# Mutating an antibody against a DUF4279 protein

The target is a DUF4279 domain-containing protein from Betaproteobacteria: MKQRAISESTANTTQLVFCSEDVNPDDVTRLLDLTPTQSVKVSDSAEYENGHRYISHLGIWKLELLNANVDHTIEEQIDQWIDLLSPRSEALSHLKGLGYRPYLDCKAASGSLSLCIEPELLVRLGELNISLSVWLYE

The starting antibody Fv, numbered sequentially along each chain, is: VH: QVKLQQSGAEFVKAGASVKLSCKTSGYDTDYLFIHWVKQSPGQGLEWIGEILPIFDSTNYNQKFKGKATLTVDKSSSTAYMHLNSLTSEDSAVYYCTSRTISDRSWGQGTTVTVSS VL: DIELTQSPLSLPVSLGDQASISCTSSQSLQLANVPARLHWYLQKPGQSPKLLIYTVSNRASGVPDRFSGSGSGTDFTLKISRVEAADLGIYFCSQRLNFQRTFGGGTKLEIK

Here is the predicted structure of the unmutated complex.
Amino acid sequence: MKQRAISESTANTTQLVFCSEDVNPDDVTRLLDLTPTQSVKVSDSAEYENGHRYISHLGIWKLELLNANVDHTIEEQIDQWIDLLSPRSEALSHLKGLGYRPYLDCKAASGSLSLCIEPELLVRLGELNISLSVWLYE
Amino acid sequence: QVKLQQSGAEFVKAGASVKLSCKTSGYDTDYLFIHWVKQSPGQGLEWIGEILPIFDSTNYNQKFKGKATLTVDKSSSTAYMHLNSLTSEDSAVYYCTSRTISDRSWGQGTTVTVSS
Amino acid sequence: DIELTQSPLSLPVSLGDQASISCTSSQSLQLANVPARLHWYLQKPGQSPKLLIYTVSNRASGVPDRFSGSGSGTDFTLKISRVEAADLGIYFCSQRLNFQRTFGGGTKLEIK
């Protein structure tokens, strides 16, 4: 029953995510100097997005883009992430050296979506060592 | 408790390919890093690579790029490793492994024997 | 590539002895005040490896307190305060500074 439709949304959303079996989210907070919207240590009690609780097998650090509104495209939000993260390129380089790699997790608003990301933005994400993950809902 | 059940032994000729399986249970597969490790007689343990299913994200040991391909079928909670262009140097026991809350689960291993 | 060198390769003991196994990394495993991701495994004949110690000094679930790990930088040690028959087998260290993981060559703990 619960398929992609349970994630319906009226707005595009993006979040920066670090996941690892040995990530300490406090290290990510310290090195980036950014306060996450969610952090979970391995063996912590945590919640899925649907409210069910579990014991985490992963360290998780997530930061949602706080100033996004319903009119921002995913590309516009990526620009905002790059502006936020470019001054932190040394911290991202240290995290890369520790084997941490951020995923920019993008969820498109419900309905048909044609997503076009200009090559310039892809180059800038690559320079910051950021992976792009996109969720499309029908 | 995460459990990892691997496919049975493989006896293959040099030049062929093989696809090994690792069925996961006891936790949401999307949130498990699934690793593959090679154990050769006399060579000890070598890490091949990892996959994180939620992002379909892989990382490989440089030595195994082009040799191994890691995938996951989420509907069956099964991870796969495809090994191509087999040689006698590929004869080994292959493990899948994933971290649990306070330990690490290992599959029982799959022996691959490559004949010339 | 980070190489891990274990010493000794073979460690004959009598039951009840203290045992000490060394693991030396070709480069420091500490960066940016993050604890080293240096782990220890025991593999008994015919079995998969089993985690003993993670992140230098933390015992995995069910591991008795006679096992201890220590070290920093490039030099790490696993100690067994009183060897029992169940402790016999091959011990491996492993590391993860970045995505790449490597293993030491193993130390066989065996009866004298």

Structures and outcomes here are computed, not measured, with each mutation's effect inferred from how a prediction model rates the interface.

1. What happens with heavy-chain F55D and R99M, when F55 rests on target V17, Y103, D105 and S133, and R99 on target E21? Predicted affinity falls sharply, and the starting design remains the current lead. The model cannot place the antibody reliably. An aspartate near target D105 may be repelled, but the two mutations are not tested separately.

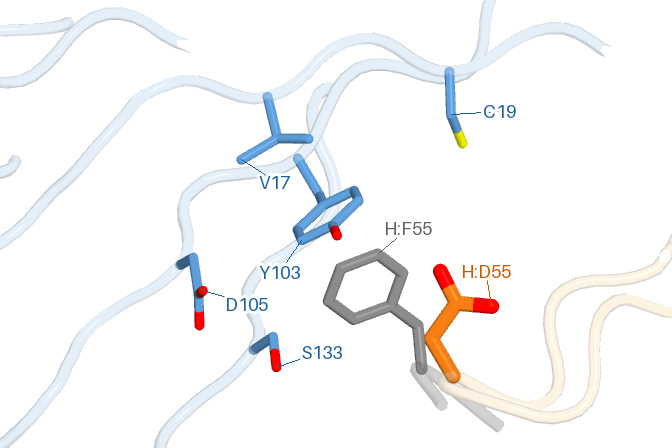
Heavy-chain F55D, with the old side chain gray, the new one orange, and target V17, C19, Y103, D105 and S133 blue. In every panel, a dashed line is a polar contact in that particular model; the description keeps to bonds found in a majority of the models.

2. How do heavy-chain L52F and light-chain L31F fare, replacing one leucine against target C19 and another against target G97 and L98? Predicted affinity rises, and both join the current lead. Those contacts persist, while heavy-chain F52 adds target L58 and light-chain F31 adds target H94. The rings probably cover more surface, though either could account for the gain.

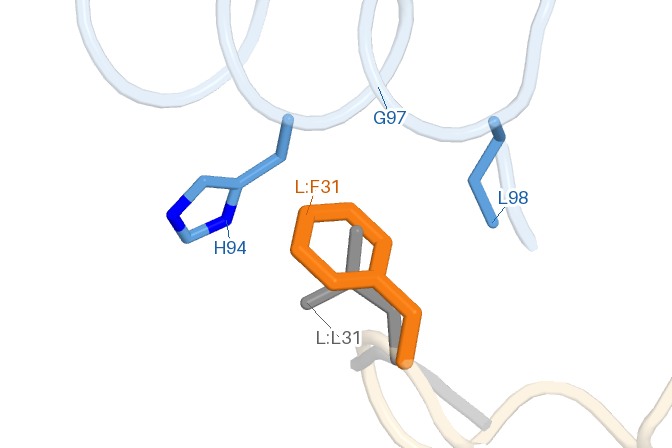
Light-chain L31F beside target H94, G97 and L98.

3. What does heavy-chain F33W do, where phenylalanine sits against target C19, S20, E21 and L58? It scores far below the current lead and is dropped. No trustworthy binding arrangement emerges, perhaps because tryptophan's double ring is too large for this spot.

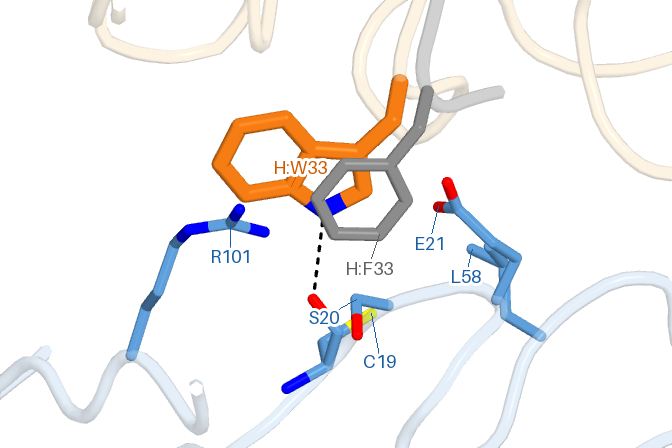
Heavy-chain F33W with target C19, S20, E21, L58 and R101.

4. What about heavy-chain Y31K, replacing a tyrosine that touches target Y48 and L58? Predicted affinity increases, so the mutation is kept. Lysine retains target Y48 and trades L58 for Y54, while light-chain A32 gains contact with target L31. A long, positively charged side chain may suit the two aromatic rings.

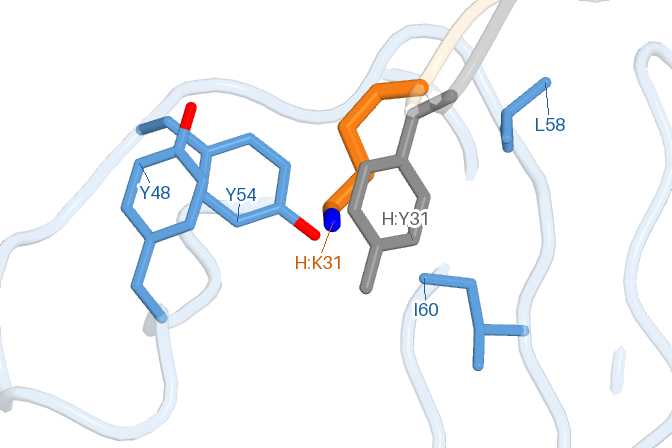
Heavy-chain Y31K among target Y48, Y54, L58 and I60.

5. Heavy-chain Y27 leans on target H57 and hydrogen-bonds to the backbone of target I55 and H57, so what follows from Y27L? Predicted affinity decreases steeply, and tyrosine stays. Leucine still touches target H57 but has no hydroxyl to make those bonds. Their loss likely outweighs a new backbone hydrogen bond from heavy-chain R99 to target H57.

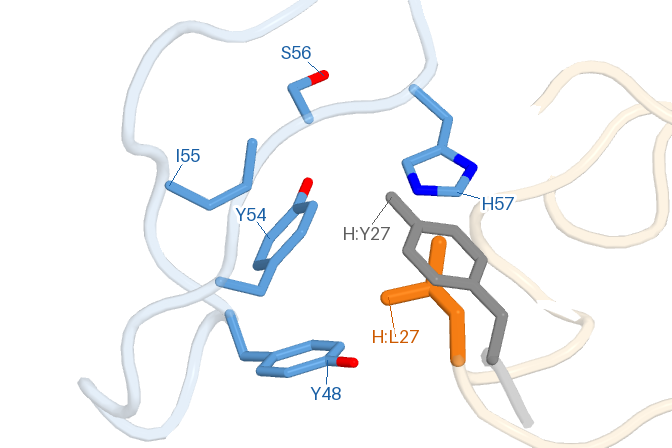
Heavy-chain Y27L near target Y48, Y54, I55, S56 and H57.

6. How does heavy-chain F33I affect the site against target C19, S20, E21 and L58? It scores below the current lead and is set aside. Isoleucine loses target C19 but keeps the others. Together with the tryptophan result, this suggests that phenylalanine has about the size and shape the site needs.

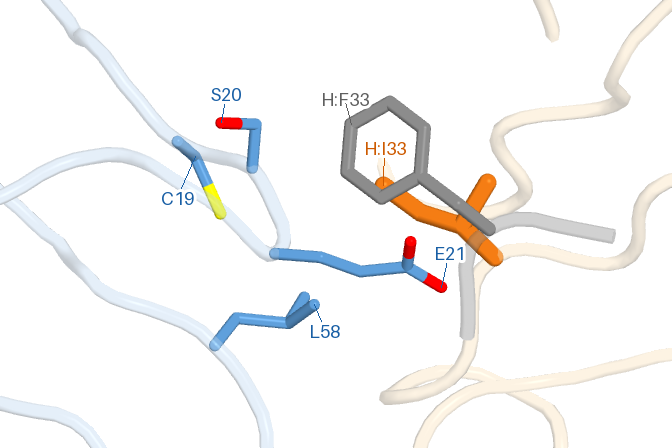
Heavy-chain F33I with target C19, S20, E21 and L58.

7. What comes of heavy-chain K31Y with light-chain F31Q, given that the lysine meets target Y48 and Y54, and the phenylalanine target H94, G97 and L98? Predicted affinity falls a long way, and neither is kept. The modelled placement is uncertain. Earlier designs docked with this tyrosine, so suspicion leans toward polar glutamine on a largely nonpolar patch.

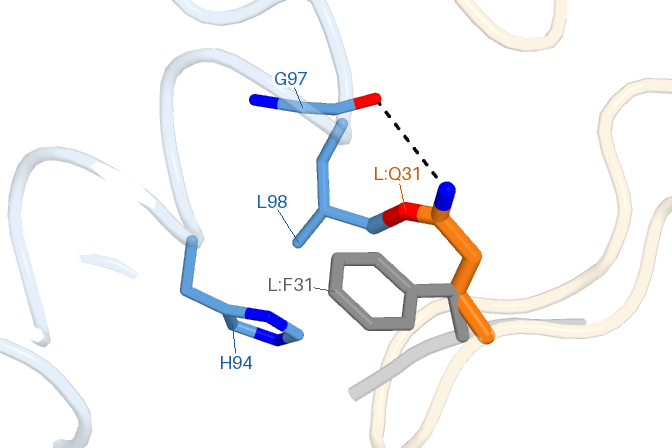
Light-chain F31Q beside target H94, G97 and L98.

8. What if light-chain V34Y and L97F replace a valine touching target D27 and L98 and a leucine grazing target G97, L98 and G99? The pair scores below the current lead, which stands. Tyrosine keeps valine's contacts and hydrogen-bonds to target R30, while phenylalanine finds no lasting partner. Light-chain A32 loses its backbone bond to target R30 and its contact with target L31, so added bulk may displace the loop.

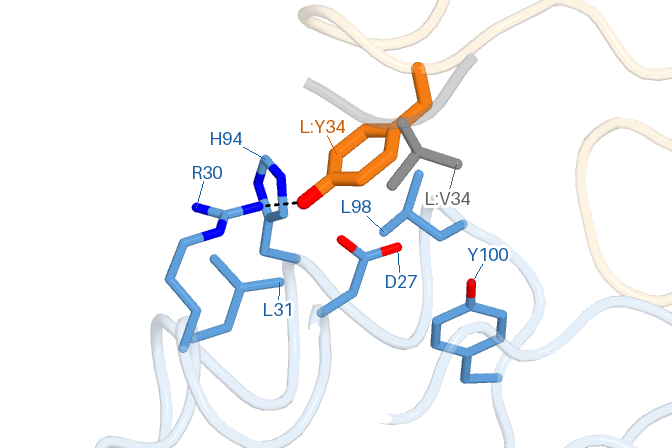
Light-chain V34Y among target D27, R30, L31, H94, L98 and Y100.

9. Light-chain R101 only brushes target E21 in the current lead, so what does R101T change? Predicted affinity decreases, and arginine is retained. Threonine makes no consistent contact. Other contacts shift, with light-chain R37 and R96 losing hydrogen bonds to target Y100 and L98, respectively. The arginine may help position its neighbors, or complement the charge of target E21.

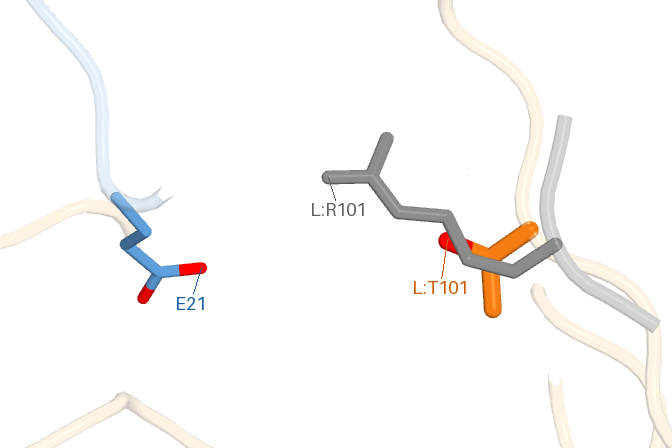
Light-chain R101T near target E21.

10. How do heavy-chain S98L and light-chain F31P play out, where serine skims target E21 and phenylalanine covers target H94, G97 and L98? They score far below the current lead and are discarded. The prediction settles on no dependable complex. Proline may distort its loop as well as removing the aromatic ring, or leucine may crowd its surroundings.

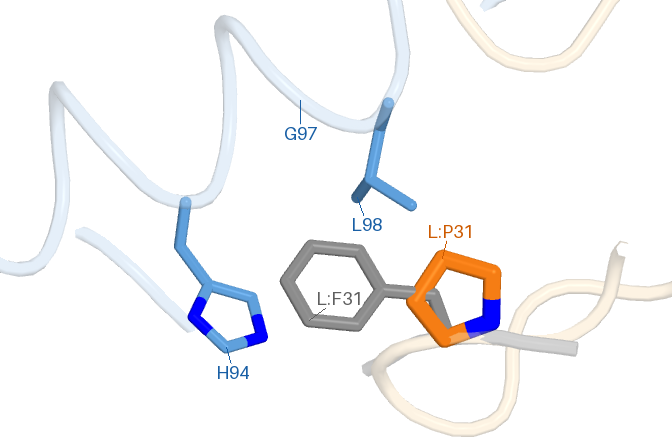
Light-chain F31P beside target H94, G97 and L98.

11. What is the effect of light-chain N98K, at an asparagine in faint contact with target G97, L98 and G99? Predicted affinity falls, leaving the current lead in place. Lysine grazes only target G97, and such marginal contacts do not explain the result.

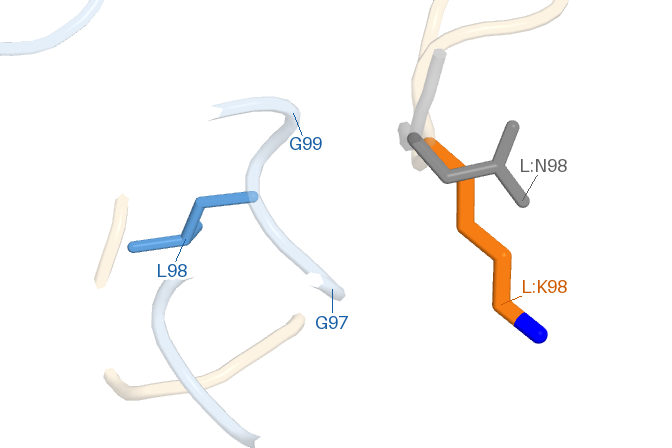
Light-chain N98K near target G97, L98 and G99.

12. Where do heavy-chain F55I and I101V take the design, when F55 contacts target V17, Y103, D105 and S133, and I101 contacts target V42, S43 and H57? Predicted affinity rises, and both are carried forward. Isoleucine keeps only target Y103 and S133, and valine only target S43. Meanwhile, heavy-chain L32 reaches target H57, and heavy-chain R99 gains target V42 and a backbone hydrogen bond to target H57. Smaller side chains may let neighbors settle closer, though neither mutation can be credited alone.

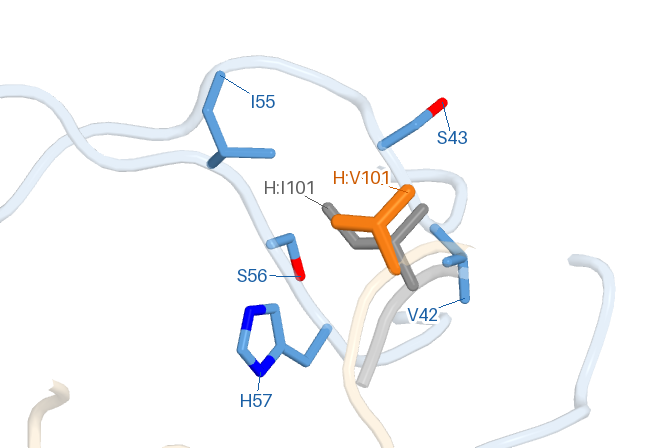
Heavy-chain I101V with target V42, S43, I55, S56 and H57.

13. What results from heavy-chain D28T and light-chain F99Y, where aspartate touches and hydrogen-bonds to target Y48, and phenylalanine lies against target G99 and R101? The design scores below the current lead and is not adopted. All those contacts survive, and tyrosine adds a hydrogen bond to target N129, so the contacts leave the decline unexplained.

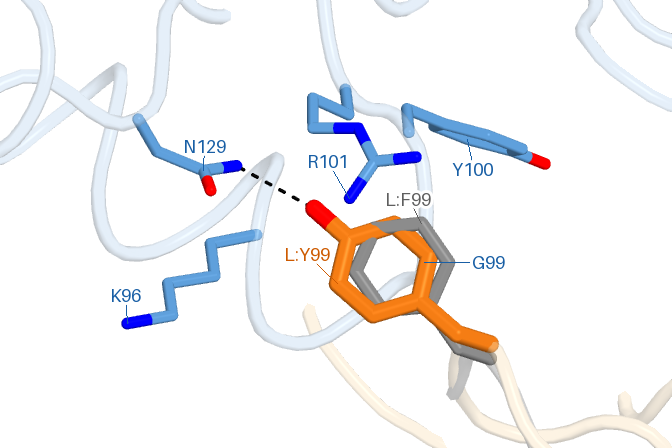
Light-chain F99Y among target K96, G99, Y100, R101 and N129.

14. How do heavy-chain I55Y and R99I compare, when I55 touches target Y103 and S133, and R99 engages target E21, V42 and H57? Predicted affinity is essentially unchanged, so the current lead holds. Tyrosine adds target W135 and a hydrogen bond to target D105. Isoleucine preserves the bonds made by arginine's backbone but loses target V42 and the side-chain bond to target E21, which now lies near the like-charged heavy-chain E50. Gains and losses may cancel.

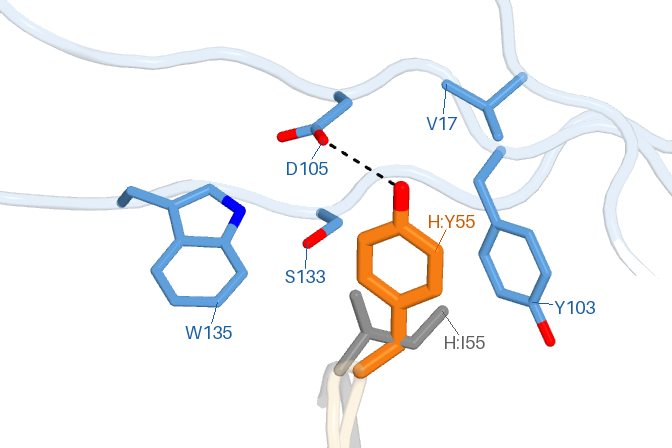
Heavy-chain I55Y with target V17, Y103, D105, S133 and W135.

The best design comes from trial 12 and carries heavy-chain Y31K, L52F, F55I and I101V with light-chain L31F. It scores far above the start, with a confidently predicted interface.

Its sequence is: VH: QVKLQQSGAEFVKAGASVKLSCKTSGYDTDKLFIHWVKQSPGQGLEWIGEIFPIIDSTNYNQKFKGKATLTVDKSSSTAYMHLNSLTSEDSAVYYCTSRTVSDRSWGQGTTVTVSS VL: DIELTQSPLSLPVSLGDQASISCTSSQSLQFANVPARLHWYLQKPGQSPKLLIYTVSNRASGVPDRFSGSGSGTDFTLKISRVEAADLGIYFCSQRLNFQRTFGGGTKLEIK

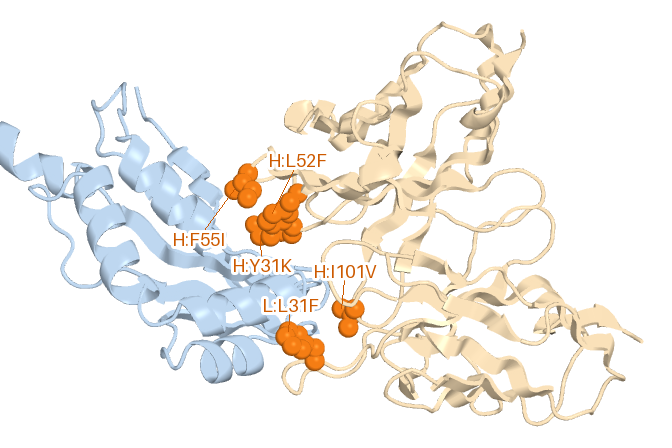
The final complex, with the target pale blue, the binder pale orange and side chains that differ from the start as orange spheres.

So what does this target want? The predictions favor tyrosine at heavy-chain 27 to hydrogen-bond with the target backbone, and phenylalanine at heavy-chain 33 against target C19 and L58. Lysine is preferred to tyrosine at heavy-chain 31, beside target Y48 and Y54. Phenylalanines at heavy-chain 52 and light-chain 31 are favored as a pair, as are isoleucine and valine at heavy-chain 55 and 101. The target's acidic E21 and D22 are met by salt bridges from heavy-chain R104 and light-chain R37 and R96, all left untested.

The predictions argue against resizing heavy-chain F33, removing the hydrogen bonds of heavy-chain Y27, or treating light-chain N98 and R101 as expendable because their contacts are slight. Less certainly, since these mutations came in pairs, they discourage an acid at heavy-chain 55, glutamine or proline at light-chain 31, and extra bulk at light-chain 34 and 97.